The target was organic hydroperoxide resistance protein.

Target sequence: MKPLYTAEVVAQGGRSGNVKSQDGNLNLQLSVPESMGGDGAAGTNPEQLFAAAYGPCFLGALESVAKKENIDLNNPRIIVKASFNEDGDEFAISAGLNVIDESVEDEVLIQLVKKTHQVCPYSKAIKGNIDVTLTANKLEVEA

Starting nanobody (VHH) binder, numbered sequentially along the chain: EVQLVESGGGVVQPGGSLRLSCVASRIDIRHHSMAWYRQTPGNQRDWLATIMLLIEPVYADSVKGRFTVSRDNAKNTVYLQMNSLRPEDTALYYCRDASYDYWGQGTLVTVSS

Co-folded model of the target and the binder:
């Protein structure tokens, strides 16, 4: 593999700390959600950060796949749900990806999404390790 | 100006077959995903099938297994092979570029019992 870009991020203070990129573009406070025993303080968390990275990566791959088919997308959107789960005595994440583009027939979008999941770098990175559900939906889904 | 001309419609008995053609001009169908639709009076156009460039063709559930979309690049033509026709398949059939709003004039298919 040949690297084209490498991001560097320093994390400190665990799930109640912060993350900062070397170039200053990422500078976020973290906090533990109340559902996981936190105090509800303002901050993001590893699950939100995973979802926020996966979404744009998947959409970029989707647009590339659609372009190779010469199919125009119209404002494609993705809702990413990242869950922190107990798995026996261990913990694991799971993900749901809901792709929305009403300008594309459902069956066409389903096949574009299936192909996208095969080529998306984030999908490939987690292949065989976590449960990922995919949907293609013409209706908006409240998060 | 892109033109799409459908042909091959007609009257056929239930269980019969027809092959529709869509001849394109001023686009090279080698580089276009193409789709078939149908319409009955008073209703929206219903999507039937899309033939894509790299991904396998996709079909609406109502026609899956009975209809097959194909292309002949040398003739700049897309086909819809319709088998096991039913009275419910009676409609005006349209060809379309999957991404652009270019429609043909349609070709009428009548399946009479």
């Amino acid at each position: 593999m040949k690297p084209l870009y490498t991001a560097e991020v320093v994390a400190q203070g665990g799930r109640s700390g912060n993350v900062k990129s070397q170039d200053g573009n990422l500078n976020l406070q973290l906090s533990v959600p109340e559902s996981m025993g936190g105090d509800g303080a303002a901050g993001t968390n590893p699950e939100q950060l995973f979802a926020a990275a996966y979404g744009p990566c998947f959409l970029g791959a989707l647009e590339s796949v659609a372009k190779k088919e010469n199919i125009d997308l119209n404002n494609p959107r993705i809702i990413v749900k990242a869950s922190f789960n107990e798995d026996g005595d261990e913990f694991a994440i799971s993900a749901g990806l809901n792709v929305i583009d009403e300008s594309v027939e459902d069956e066409v979008l389903i096949q574009l999404v299936k192909k996208t999941h095969q080529v998306c770098p984030y999908s490939k990175a987690i292949k065989g390790n976590i449960d990922v559900t995919l949907t293609a939906n013409k209706l908006e889904v409240e998060a | 100006e892109v033109q799409l001309v459908e042909s091959g419609g007609g009257v056929v008995q239930p269980g019969g077959s027809l092959r529709l053609s869509c001849v394109a001009s001023r686009i090279d169908i080698r580089h276009h995903s193409m789709a078939w639709y149908r319409q009955t009076p008073g209703n929206q156009r219903d999507w039937l099938a899309t033939i894509m460039l790299l991904i396998e063709p996709v079909y609406a559930d109502s026609v899956k297994g009975r209809f097959t979309v194909s292309r002949d690049n040398a003739k700049n033509t897309v086909y819809l092979q319709m088998n096991s026709l039913r009275p419910e398949d009676t409609a005006l059939y349209y060809c379309r570029d999957a991404s652009y709003d270019y429609w043909g004039q349609g070709t009428l298919v009548t399946v009479s019992s």

All structures and binding outcomes here were predicted by computer, and none was measured.

## Round 1: S99→H

With S99→H in CDR3, the binder was predicted to associate less readily than the parent sequence, at this point the starting design. The serine had rested against target D72 and hydrogen-bonded to the backbone of N70 and D72, both in a target loop. The variant could not be placed reliably on the target. A rigid histidine ring may have been unable to reproduce the bonds that the small hydroxyl made.

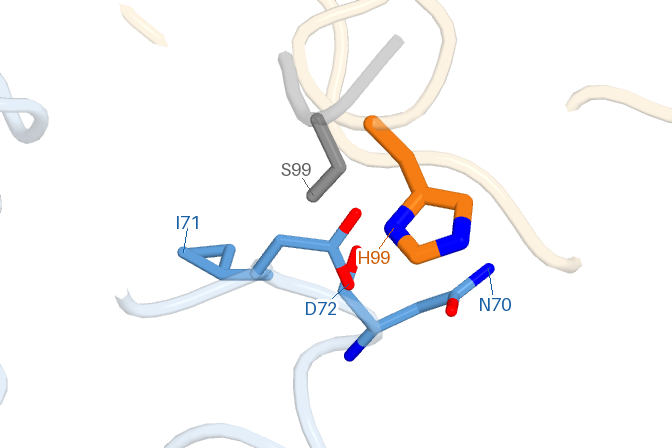
S99→H beside target N70, I71 and D72, with the old side chain in gray, the new one in orange and target residues in blue. Only one of the repeated predictions is pictured each time, with dashes for its possible hydrogen bonds; the text follows the consensus of the predictions, so the two can differ.

## Round 2: M52→H and I55→F

The variant carrying M52→H and I55→F, both in CDR2, was predicted to bind less strongly than the parent sequence. M52 had packed against target I71, while I55 lay against E69 and K115 and bonded to E69 through its backbone. No dependable structure of the new complex emerged. Histidine may have been too polar a neighbor for I71, or phenylalanine too bulky at 55, but the pair did not separate these possibilities.

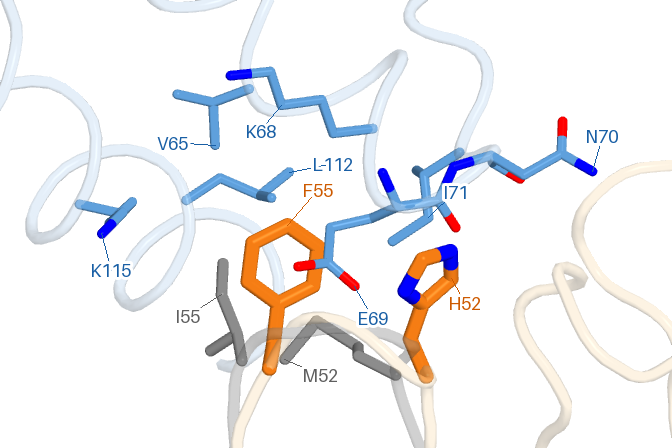
M52→H and I55→F laid onto the parent's pose, with target residues including E69, I71 and K115.

## Round 3: T50→P and S99→D

The T50→P, S99→D variant was predicted to engage the target less strongly than the parent sequence did. T50 in CDR2 had touched V108 on a target helix, and S99 had bonded to the loop around D72. The variant's position on the target was uncertain. Aspartate would bring a negative charge close to that of D72, and proline removes a backbone NH and can distort a strand, so either could have been responsible.

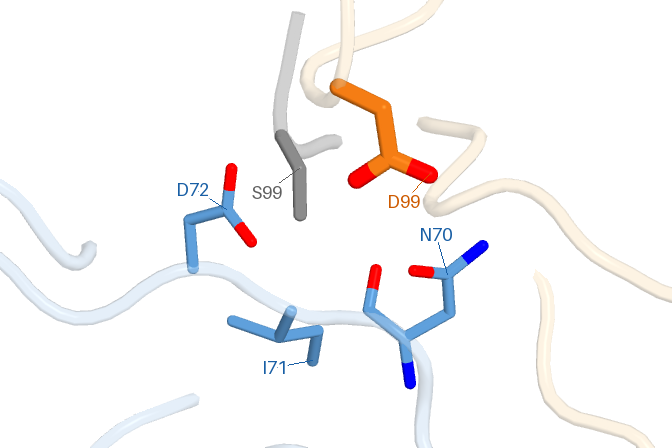
S99→D laid onto the parent's pose, beside target N70, I71 and D72.

## Round 4: M52→R and I55→L

Owing to M52→R and I55→L together, the modelled complex weakened. The contacts of M52 with target I71, and of I55 with E69 and K115, could not be followed into the variant, whose placement was unreliable. Putting a charged arginine against a hydrocarbon side chain seemed the likelier problem, since leucine preserves the size and nonpolar character of isoleucine.

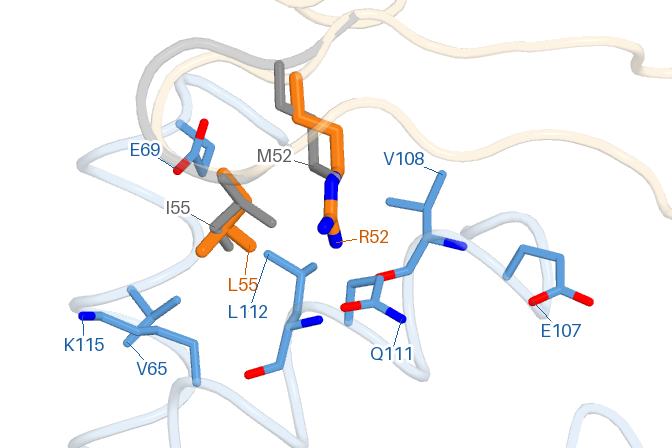
M52→R and I55→L laid onto the parent's pose, with target residues including E69, V108, Q111, L112 and K115.

## Round 5: S99→M and Y100→H

Between the parent sequence and the variant with S99→M and Y100→H, the better predicted binder was the parent. Y100 in CDR3 had only grazed target D72, whereas S99 had hydrogen-bonded to the loop backbone. The variant had no well-defined binding mode. Methionine offers no comparable hydrogen-bonding group, which could explain the loss, although the mutation at 100 may also have contributed.

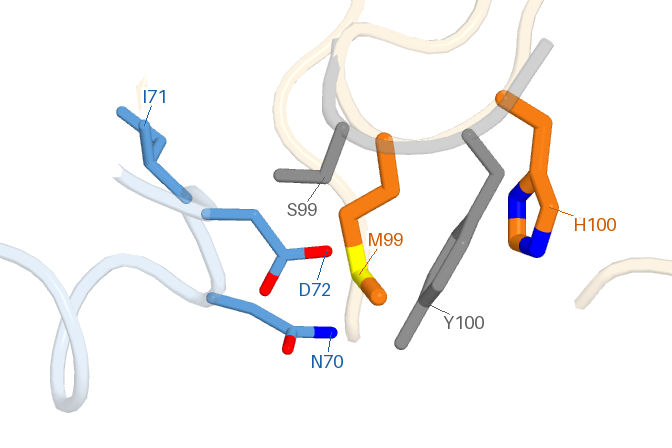
S99→M and Y100→H near target N70, I71 and D72.

## Round 6: A98→L and S99→K

The combined effect of A98→L and S99→K on predicted binding was favorable, and this variant became the parent sequence. In place of serine's bonds to the loop backbone, K99 formed a salt bridge with target D72, hydrogen-bonded to N70 and packed against both. Neither alanine nor leucine at 98 kept a steady target contact. Elsewhere, binder I55 gained contact with Q111.

Lysine's flexible, positively charged side chain plausibly suited the acidic D72 in a way that histidine, aspartate and methionine had not. A contribution from L98 could not be excluded.

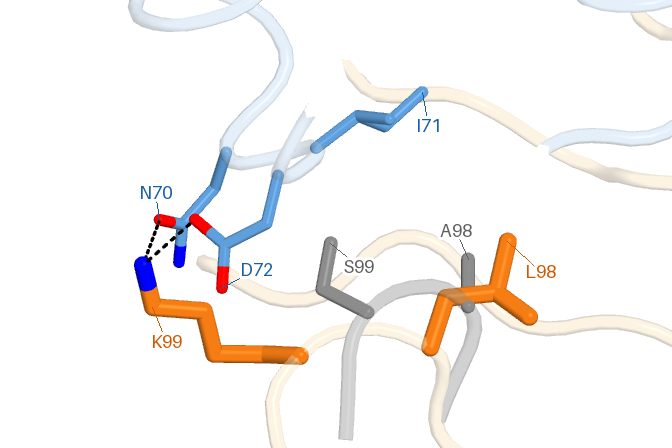
A98→L and S99→K beside target N70, I71 and D72.

## Round 7: L54→F and Y59→G

Carrying L54→F and Y59→G in CDR2, the binder was expected to associate less readily than the parent sequence. F54 kept leucine's backbone bond and packing with target E69 and also reached K68. G59 lost the marginal contact that tyrosine had made with E107. These small differences did not clearly explain the result. Glycine may have loosened the binder's own structure, but an extra contact at 54 was evidently no guarantee of a better prediction.

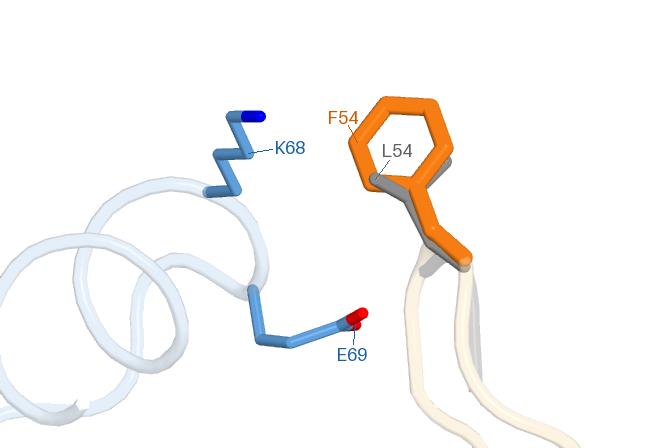
L54→F beside target K68 and E69.

## Round 8: M52→F

The M52→F variant was computed to bind far less strongly than the parent sequence. Methionine had packed against target I71, and with phenylalanine in its place no trustworthy complex was obtained. Both residues are nonpolar, so shape was a likelier cause than polarity. In this parent's surroundings, a rigid ring may not have fitted where a flexible chain had.

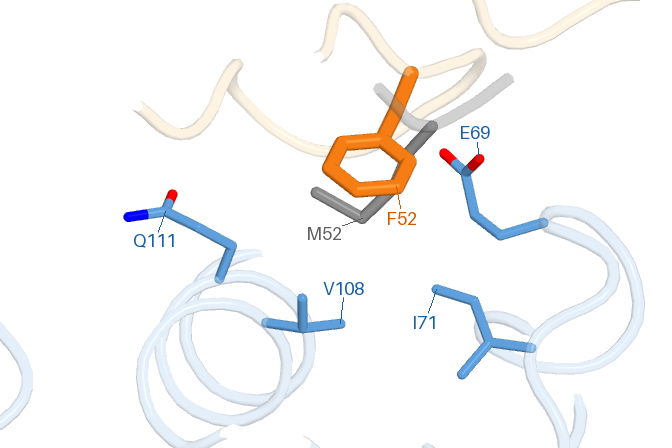
M52→F among target E69, I71, V108 and Q111.

## Round 9: V58→Q

The V58→Q variant was predicted to engage the target much less strongly than the parent sequence did. V58 in CDR2 had sat against E107, V108 and Q111 along a target helix. The variant did not settle into a reliable arrangement. Because this was a lone mutation, it pointed directly to position 58, where a compact nonpolar side chain seemed to suit the helix surface better than a longer, polar one.

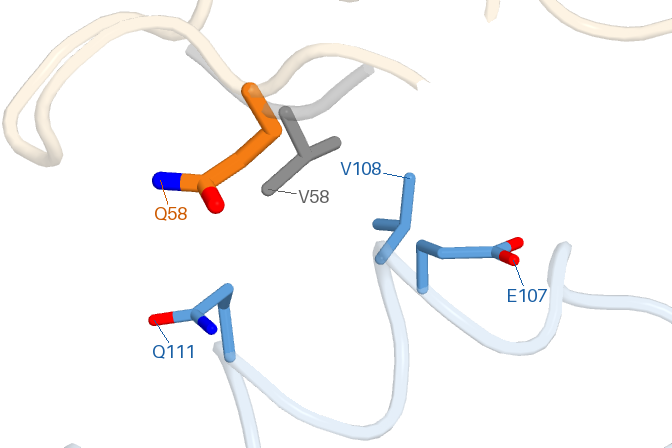
V58→Q beside target E107, V108 and Q111.

## Round 10: L53→F and I55→T

With L53→F and I55→T in CDR2, the computed complex weakened sharply. Both original residues had packed against target E69 and bonded to it through their backbones, and I55 also reached Q111, L112 and K115. How the variant would sit remained unresolved. Threonine, smaller and more polar, would cover less of that surface, while a ring at 53 might have disturbed the backbone's approach to E69.

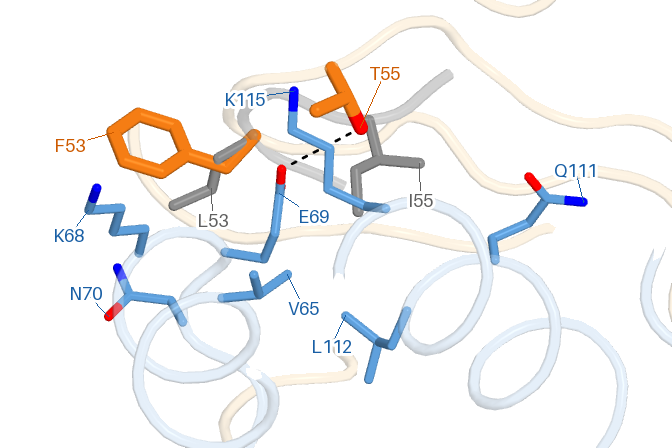
L53→F and I55→T with target residues including E69, Q111, L112 and K115.

## Round 11: L54→Q and I55→L

Of the parent sequence and the L54→Q, I55→L variant, the better predicted binder was the variant, which became the new parent. Q54 gave up packing against target E69 but kept the backbone bond. L55 retained isoleucine's bond to E69 and its packing against E69, Q111, L112 and K115. Binder M52, meanwhile, left I71 and came to lie against E69, Q111 and L112.

The gain may have come from this repacking of CDR2, though neither mutation could be credited alone. Leucine's acceptance here also supported the suspicion that arginine had been the trouble in round 4.

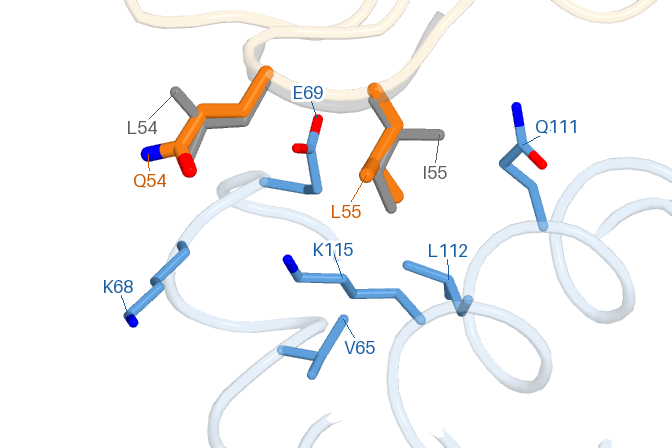
L54→Q and I55→L with target residues including K68, E69, Q111, L112 and K115.

## Round 12: L53→R and K99→G

The predicted effect of L53→R with K99→G was strongly unfavorable. L53 had packed against and bonded to target E69, and K99 had held N70 and D72. The variant could not be positioned with any certainty. Glycine necessarily removed the salt bridge to D72, a plausible source of the loss. Arginine might have seemed a natural partner for E69, but any benefit was not enough to offset the pair's cost.

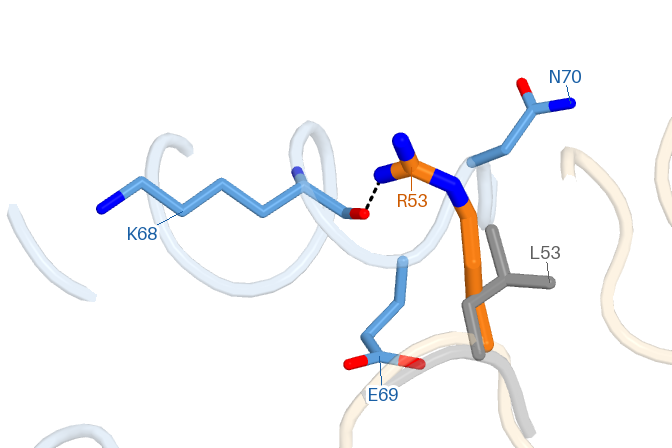
L53→R near target K68, E69 and N70.

## Round 13: I29→V and M52→F

With I29→V and M52→F, the binder was predicted to associate more readily than the parent sequence, and both mutations were carried forward. Position 29 in CDR1 had no steady target contact before or after. Methionine at 52 had touched target E69, Q111 and L112, whereas phenylalanine lay against E69, I71, V108 and Q111, spanning the loop and the helix. Framework Y37 gained packing against E105, and V58 lost contact with V108.

M52→F alone had been strongly unfavorable in round 8. The intervening mutations at 54 and 55 may have made room for the ring, or V29 may have helped indirectly. Either way, the same mutation fared differently in a different sequence.

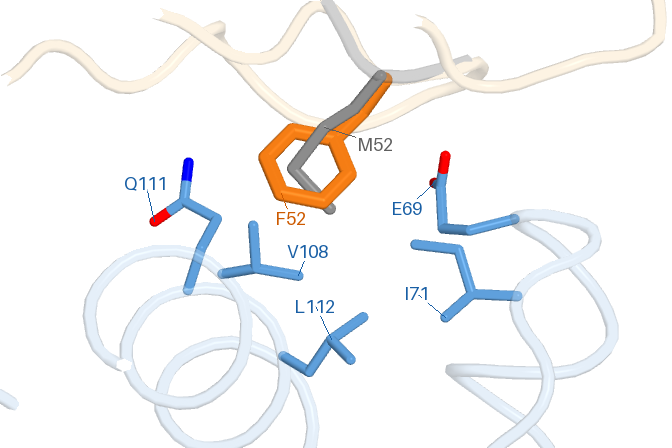
M52→F among target E69, I71, V108, Q111 and L112.

## Round 14: L55→N

The L55→N variant was expected to bind far less strongly than the parent sequence. Leucine had covered target E69, Q111, L112 and K115, and its replacement left no credible bound structure. Asparagine is similar in size but polar. Although most of these target residues have polar tips, their hydrocarbon stems, together with L112, appeared to favor an aliphatic partner. That reading also fitted the threonine variant of round 10.

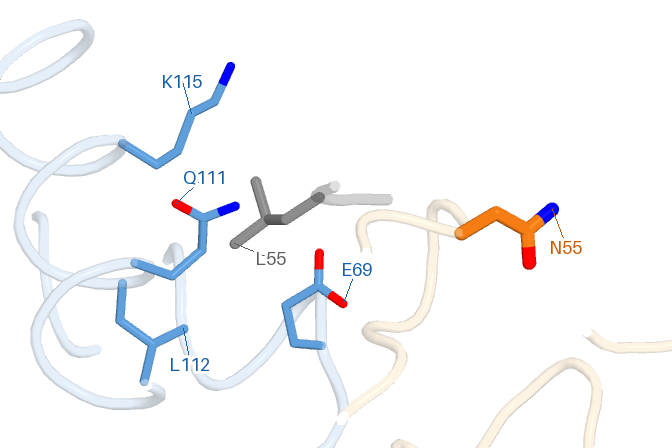
L55→N laid onto the parent's pose, beside target E69, Q111, L112 and K115.

## Round 15: H32→Q

The H32→Q variant was predicted to engage the target more strongly than the parent sequence did, and replaced it. Histidine at this CDR1 position had only brushed target N70, while glutamine formed a hydrogen bond with it. A flexible amide, able to both donate and accept, plausibly matched the asparagine better. Binder L98 also came to pack against I71. The gain held even though framework D61 now lay near target E107, which shares its negative charge.

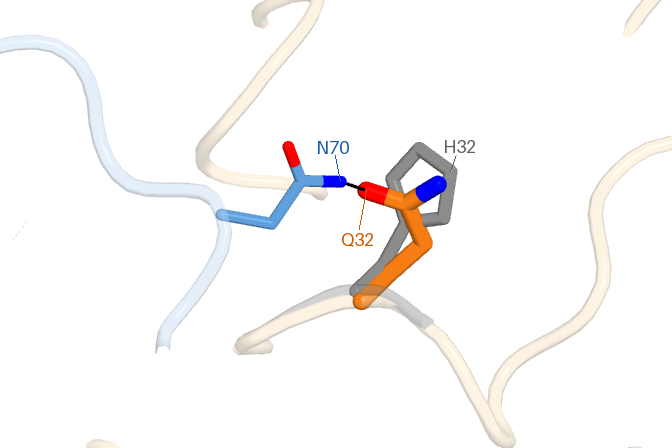
H32→Q beside target N70.

## Round 16: F52→Y and L98→I

Owing to F52→Y and L98→I together, the modelled complex weakened greatly. F52 had nestled among target E69, I71, V108 and Q111, and L98 had touched I71. The variant's own contacts could not be determined. Tyrosine's hydroxyl may have found neither space nor a bonding partner, or isoleucine's different branching may have spoiled the fit at 98. Both mutations looked conservative, but both altered the packing partners of I71.

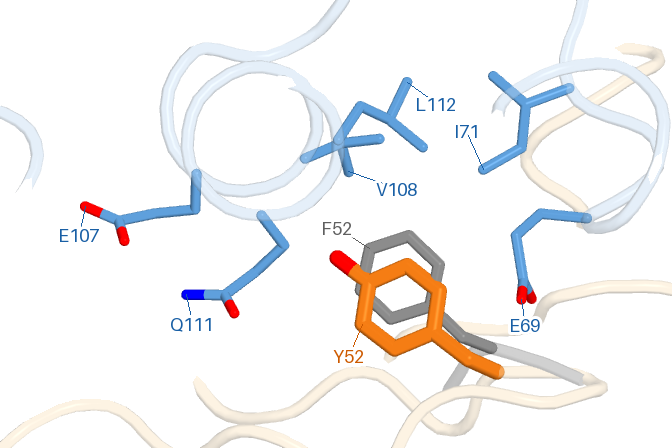
F52→Y with target residues including E69, I71, V108 and Q111.

## Round 17: Q32→R and D101→N

Set against the variant with Q32→R and D101→N, the parent sequence was the better predicted binder. Arginine lost glutamine's hydrogen bond to target N70 and made only glancing contact, much as histidine had. Position 101 in CDR3 had no steady target contact with either residue. The missing bond was the simplest explanation, though an indirect effect of N101 remained possible.

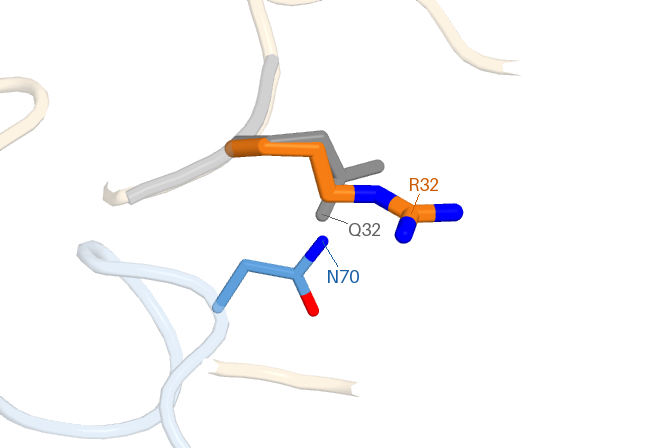
Q32→R beside target N70.

## What the predictions favored

The best design was the variant from round 15, which carried I29→V, H32→Q, M52→F, L54→Q, I55→L, A98→L and S99→K. Its interface was modelled with confidence, and it was predicted to bind far better than the starting design.

Final sequence: EVQLVESGGGVVQPGGSLRLSCVASRIDVRHQSMAWYRQTPGNQRDWLATIFLQLEPVYADSVKGRFTVSRDNAKNTVYLQMNSLRPEDTALYYCRDLKYDYWGQGTLVTVSS

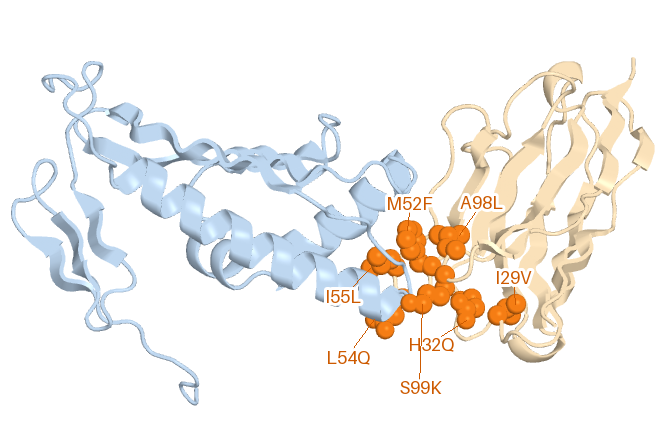
The whole final complex, with the target in pale blue, the binder in pale orange and the side chains that differ from the start as orange spheres.

Along the target loop from N70 to D72, the predictions favored matched polar partners on either side of a nonpolar contact. Binder Q32 hydrogen-bonded to N70, as did the backbone of H31, while L98 packed against I71 and K99 formed a salt bridge with D72. Variants with histidine or arginine at 32 fared worse, as did those with histidine, aspartate, methionine or glycine at 99, mostly alongside a second mutation.

Target E69 anchored CDR2 through the backbone of binder residues 53 to 55, and binder S33 bonded to the backbone of E69. Around E69 and along the helix from E107 to K115, the predictions favored closely fitting nonpolar side chains: leucine at 53 and 55, valine at 58, and phenylalanine at 52, the last only in the company of V29, Q54 and L55. Position 54 accepted a polar glutamine. T50 against V108, the E56 backbone bond to Q111, and framework Y37 and W47 around E105 and E107 completed the interface. The like-charge pairing of D61 with E107 was never tested.

The clearest things to avoid were polar amides at 55 and 58, each predicted to be strongly unfavorable on its own. Paired mutations also cautioned against histidine, arginine or tyrosine at 52, against replacing L53, and against giving up the positive charge that faced D72.